# Interface mutants of a minibinder against a DUF1322 domain-containing protein

The target is a bacterial DUF1322 domain-containing protein, or possibly one domain of it.

Target sequence: MNNREVKKCINEIHESRSRYFRLLEKIKANKYHFPVIMGICSFSEVKSMYYKELVEVNLLAEAKLEKELFENLLLK

Starting binder: MTFREVLDRKLQRAEELFEEVERLQAEGEEEAAARVMAERERLIAQMQAILRHVGRRPERLLRYLENGGKPPPQ

Structure prediction before any mutation:
Amino acid sequence: MNNREVKKCINEIHESRSRYFRLLEKIKANKYHFPVIMGICSFSEVKSMYYKELVEVNLLAEAKLEKELFENLLLK
Amino acid sequence: MTFREVLDRKLQRAEELFEEVERLQAEGEEEAAARVMAERERLIAQMQAILRHVGRRPERLLRYLENGGKPPPQ
């Protein structure tokens, strides 16, 4: 690739990265559904959680998602 | 190190390699520029593959949320 083509690719990578993390933030912002979606707990469990417990299950969900992202990179 | 941090370091490295190629070409260092160009191309392809692969996951999770919190189909 020439330098102009590479600069375009770098710009497209910047845009894809921004969109990717913006979507992840939208998903993680749903603090009641995100841990259920990630399989940390059930809907019935979330409904009965105190704030502190909800924070903890969301941290576990984030850790699980992070682990799965890295595993997908390695499995390729 | 987080997935975001890994990706950001790779992107920063690609920008550094882009600038290095421009400098080497301006200096007439054709063989050195070619080696850096090859490294730059590998890194760009790697990042494109990473983003293509993992980009599908947020879209599926967002569809899960739009489907009332039910698991998406396999």

Every structure and outcome below is a computed prediction, and none rests on a measured affinity.

## Polar edges and the central helix contacts

The R57H mutation leaves predicted binding essentially unchanged from the starting binder, which serves as the template until a mutant improves on it. In binder helix 2, R57 forms a salt bridge with target E68, which histidine only grazes, while binder H53 gains a hydrogen bond to target N72. The bridge appears either dispensable or easily compensated.

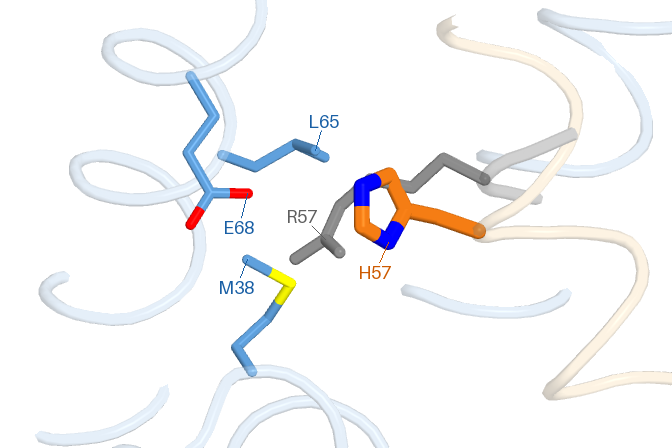
R57H with target M38, L65 and E68, showing the old side chain in gray, the new one in orange and target residues in blue. Throughout, dashed lines are the polar contacts of just the one model drawn; a bond that most other predictions lack is treated as absent in the text.

D8V causes a large predicted loss. In helix 1 of the template, D8 forms a salt bridge with target R17, and the valine mutant cannot be placed reliably on the target. Removing the carboxylate probably leaves that arginine without a countercharge, close to the similarly positive binder R4.

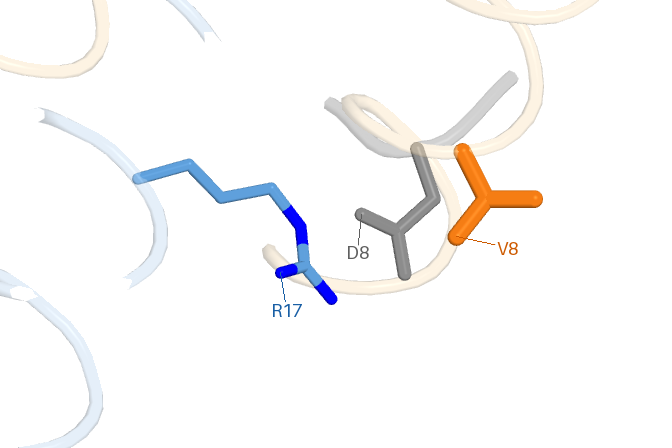
D8V laid onto the template's pose, with target R17.

For T2E, the prediction is a large loss. Binder T2, in the loop before helix 1, brushes target E66 and F70, and glutamate keeps only the faint E66 contact. Repulsion between the acids is plausible, although such marginal contacts do not explain the size of the effect.

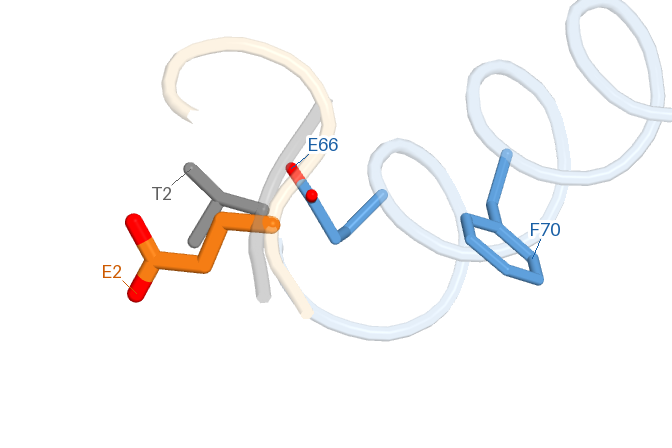
T2E shown with target E66 and F70.

A large predicted loss follows I44Y. In helix 2, I44 rests against target V6, whereas the tyrosine mutant has no dependable binding pose. A long ring with a polar tip may fit poorly in a space suited to a compact aliphatic group.

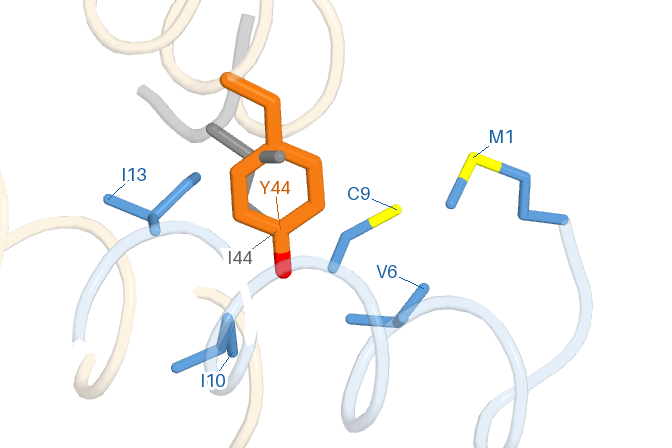
I44Y with target M1, V6, C9, I10 and I13.

The L11N mutant shows a large predicted loss. Binder L11 lies against target I13 and H14, and with asparagine there the arrangement of the complex becomes uncertain. Since the side chains are similar in size, the likely cost is a polar amide on a surface previously covered by hydrocarbon.

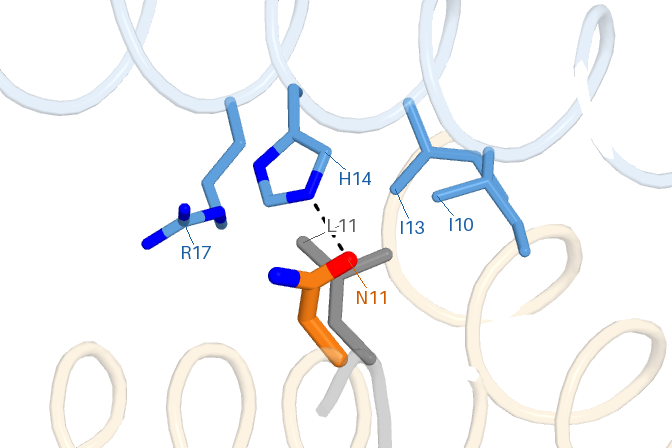
L11N with target I10, I13, H14 and R17.

R57N is predicted to be about neutral, and the template is retained. Asparagine gives up the salt bridge to target E68 and finds no lasting partner. Binder H53 shifts from target N72 to L75, and the bridge between binder E59 and target R19 also disappears. As with histidine, the result suggests that the ion pair at position 57 contributes little.

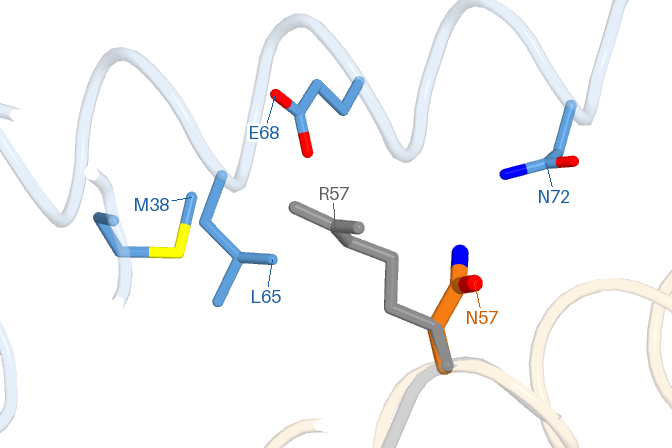
R57N with target M38, L65, E68 and N72.

F3R produces a large predicted loss. Binder F3 nestles among target Y20, F21, L69 and L73 and makes a backbone hydrogen bond to target E66. No reliable pose emerges for the mutant, presumably because a charged guanidinium is costly to bury in this aromatic and aliphatic cluster.

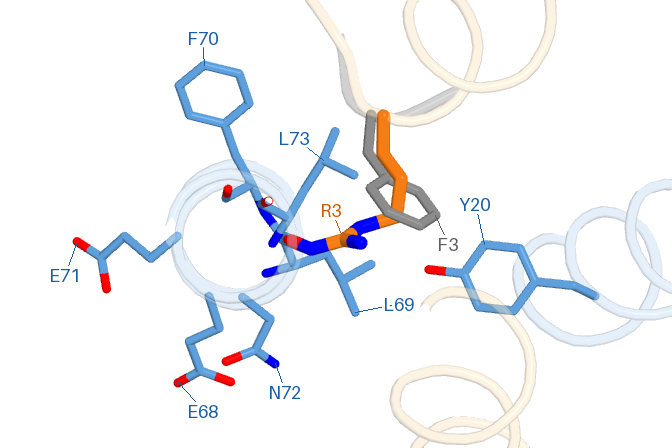
F3R with target Y20 and the target stretch from E68 to L73.

## Packing along the target surface from I10 to I27

P58L yields a large predicted gain and becomes the template. Proline in helix 2 contacts target Y20, L23 and L24, and leucine keeps these while extending to I27. Nearby, binder L61 picks up target L65, and binder L62 meets target K26. Leucine probably fills this hydrophobic surface better, and it also supplies the backbone amide hydrogen that proline lacks, which may steady the helix.

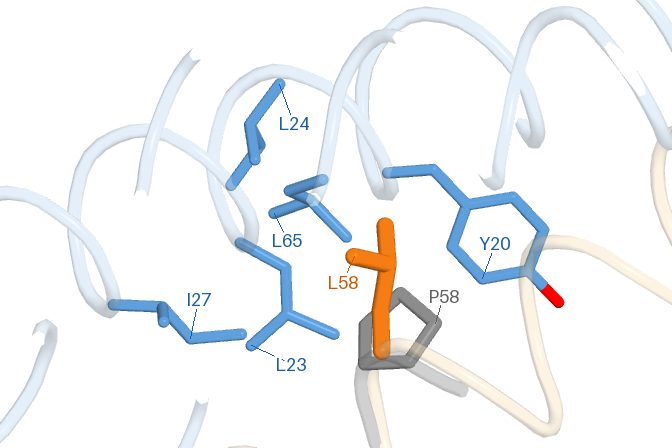
P58L with target Y20, L23, L24, I27 and L65.

On the P58L template, L51V gives a predicted loss. Leucine spans target I13 and Y20, but the shorter valine touches only S16. Although some contacts form near the binder's N terminus, binder F3 loses target L73 and binder E15 loses its hydrogen bond to target H14. The reach of leucine seems to help seat the helices.

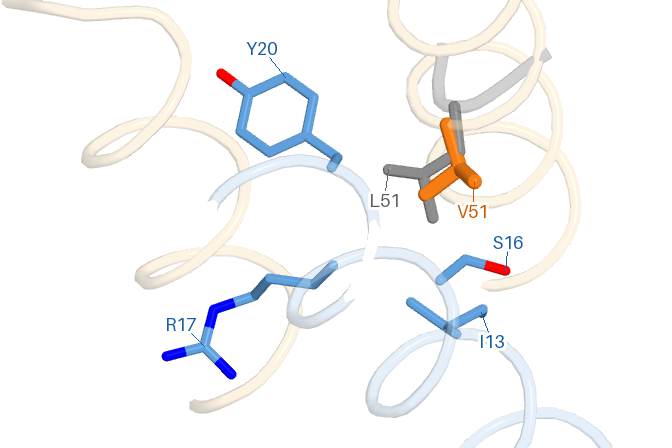
L51V with target I13, S16, R17 and Y20.

With L11F, the predicted loss is large. The ring stays on target H14 but exchanges target I13 for I10. Further along helix 1, the hydrogen bonds from binder E15 to target H14 and from binder Q25 to target N3 are lost, suggesting that the extra bulk displaces the helix. Taken with L11N, this points to a site that selects for shape as well as hydrophobicity.

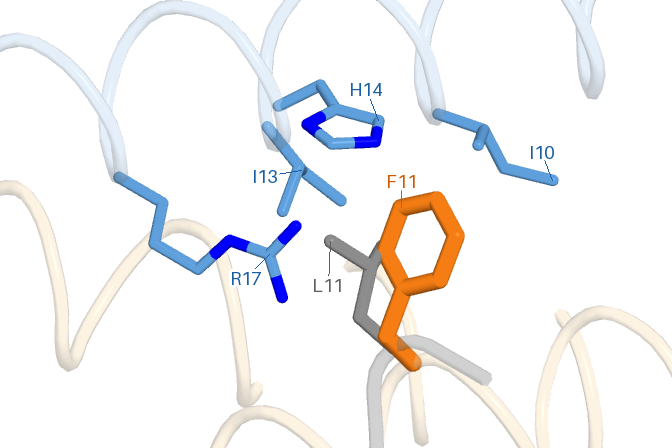
L11F with target I10, I13, H14 and R17.

## The target's C-terminal helix and the R17 patch

R57V brings a predicted gain and joins P58L in the template. The salt bridge to target E68 gives way to nonpolar contact with target L69. Binder L7, L11 and L51 also settle against target R17, although the contacts added by P58L recede. Because histidine and asparagine drop the same bridge without benefit, the gain probably comes from the hydrophobic packing that valine adds.

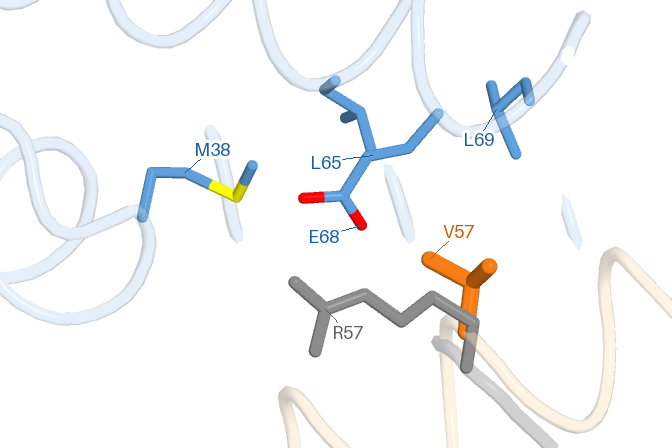
R57V with target M38, L65, E68 and L69.

V54L makes no appreciable predicted difference and is not carried forward. Binder V54 contacts target Y20 and L69, and leucine additionally reaches F21, while binder L11 slips away from target R17. The site evidently has room for a slightly larger aliphatic group without rewarding it.

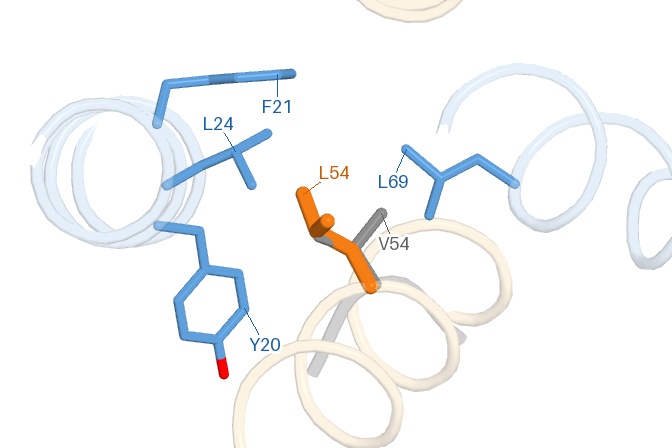
V54L with target Y20, F21, L24 and L69.

The binder mutation V6A is predicted to be level with the template, which stays in place. Alanine still touches target F70, as valine does, though binder L7 and L11 lose contact with target R17. A methyl group appears sufficient at this point on helix 1.

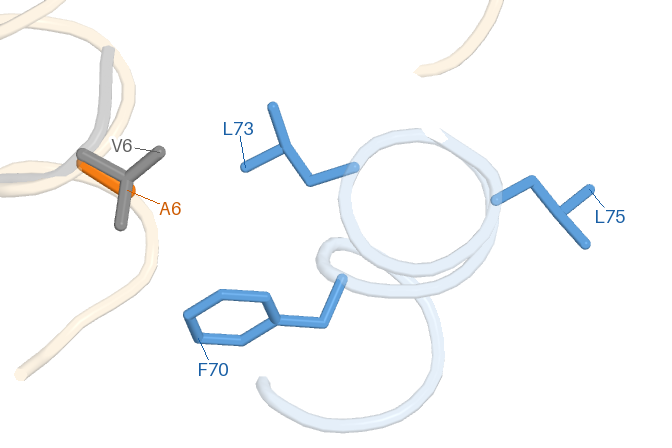
Binder V6A with target F70, L73 and L75.

A predicted gain accompanies L7F, which is kept alongside R57V/P58L. Leucine lies against target R17 and F21, whereas phenylalanine contacts I13 and R17, and binder L11 and L51 withdraw from that arginine. A flat ring can lie along an arginine side chain and interact favorably with its charge. The improvement may therefore reflect a better-matched contact rather than more contacts.

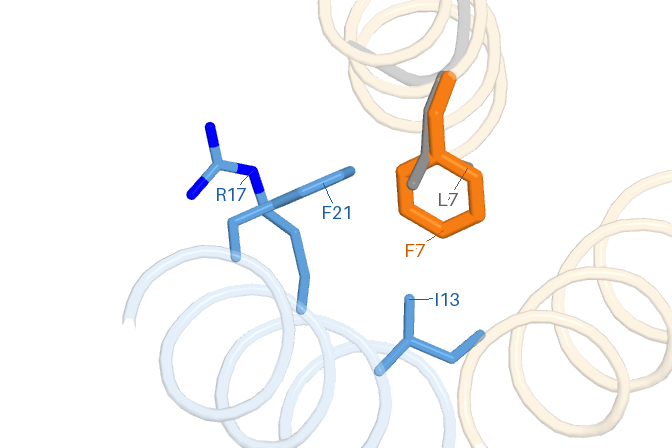
L7F with target I13, R17 and F21.

Against the R57V/P58L/L7F template, R4K is roughly neutral in the prediction and is set aside. Both side chains lean on target F21 and hold a positive charge near target R17, but only arginine forms a salt bridge with target E25. That bridge seems to matter little, or is offset by a new contact between binder L65 and target I27.

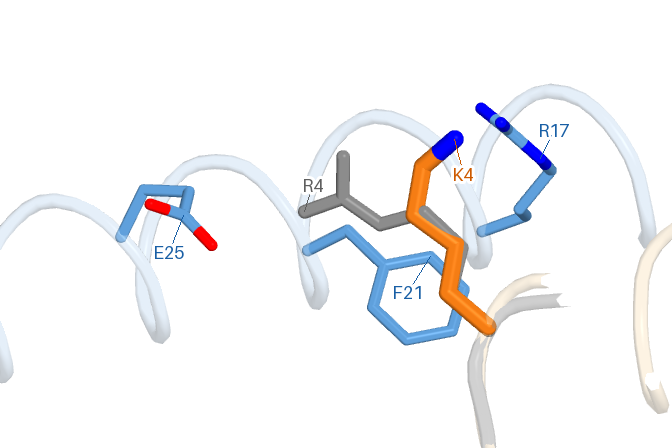
R4K with target R17, F21 and E25.

I50L leaves predicted binding about where it is, so the template keeps isoleucine. Either isomer meets target L73, and no other contact changes. Side-chain branching appears unimportant at this helix 2 position.

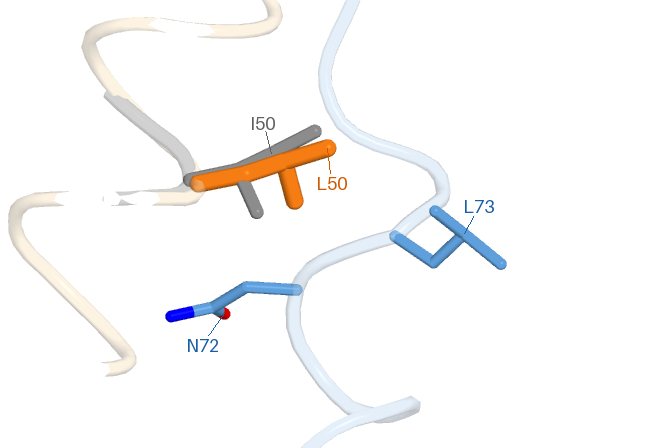
I50L with target N72 and L73.

## The C-terminal end of binder helix 2

L58K results in a large predicted loss. Leucine covers target Y20, L23 and L24, of which lysine retains only L23. Contacts also rearrange at a distance: binder F3 loses its backbone hydrogen bond to target E66, and binder I44 leaves target V6. Lysine is comfortable in helices, so helix stability alone seems insufficient here, and its charge is probably unwelcome on this nonpolar patch.

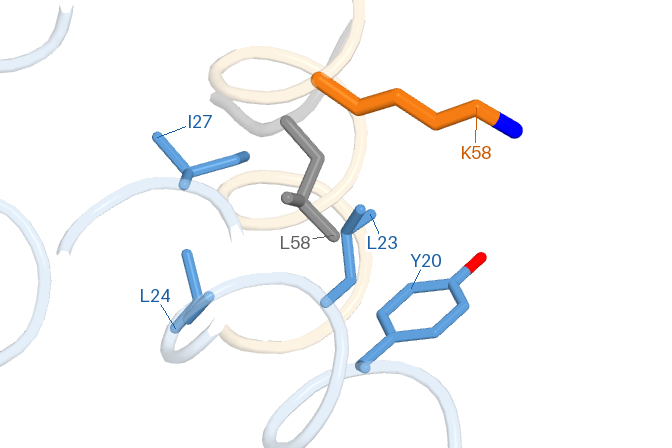
L58K with target Y20, L23, L24 and I27.

The L61W mutant incurs a large predicted loss. Leucine fits among target I27, I37 and M38, and tryptophan gives up M38. Binder Y64 gains contacts with target H33 and V36, but binder V57 parts from target L69 and binder L62 from target I27. The bulky indole may push this end of the helix away from its preferred packing.

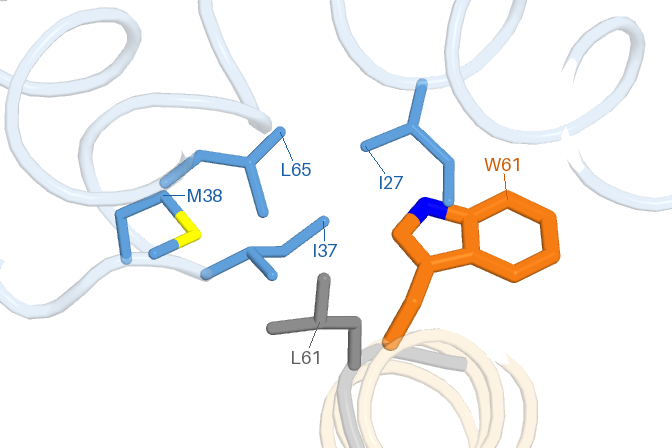
L61W with target I27, I37, M38 and L65.

## The interface as a whole

The highest-ranked design is L7F/R57V/P58L, a large predicted gain over the starting binder, with a confidently modelled interface.

Final binder: MTFREVFDRKLQRAEELFEEVERLQAEGEEEAAARVMAERERLIAQMQAILRHVGRVLERLLRYLENGGKPPPQ

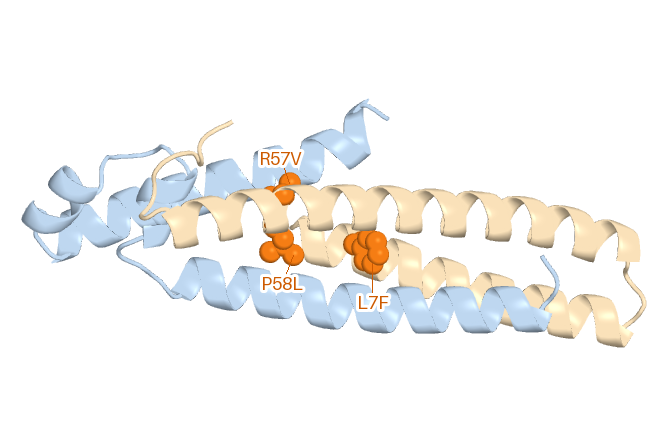
The whole final complex, with the target in pale blue, the binder in pale orange and the L7F/R57V/P58L side chains as orange spheres.

The predictions favor a binder that presents a closely fitted hydrophobic face across both helices. On helix 1, this means phenylalanine at position 3 for the target cluster of F21, L69, F70 and L73, phenylalanine at 7 against target I13 and R17, and leucine at 11 against target I13 and H14. On helix 2, aliphatic side chains are preferred: I44 on target V6, L51 across target I13 and Y20, V57 on target L69, and L61 among target I27, I37 and M38. Leucine at binder position 58, over target Y20, L23 and L24, accounts for the largest single predicted gain.

Among the charged contacts tested, the predictions depend most on binder D8 pairing with target R17, while the salt bridges from binder positions 4 and 57 appear expendable. Binder positions 6, 50 and 54 tolerate the modest nonpolar substitutions tried. The predictions disfavor charged or polar groups at the hydrophobic positions 3, 11 and 58, large rings at 11, 44 and 61, a shortened side chain at 51, proline at 58, and glutamate at position 2 beside target E66.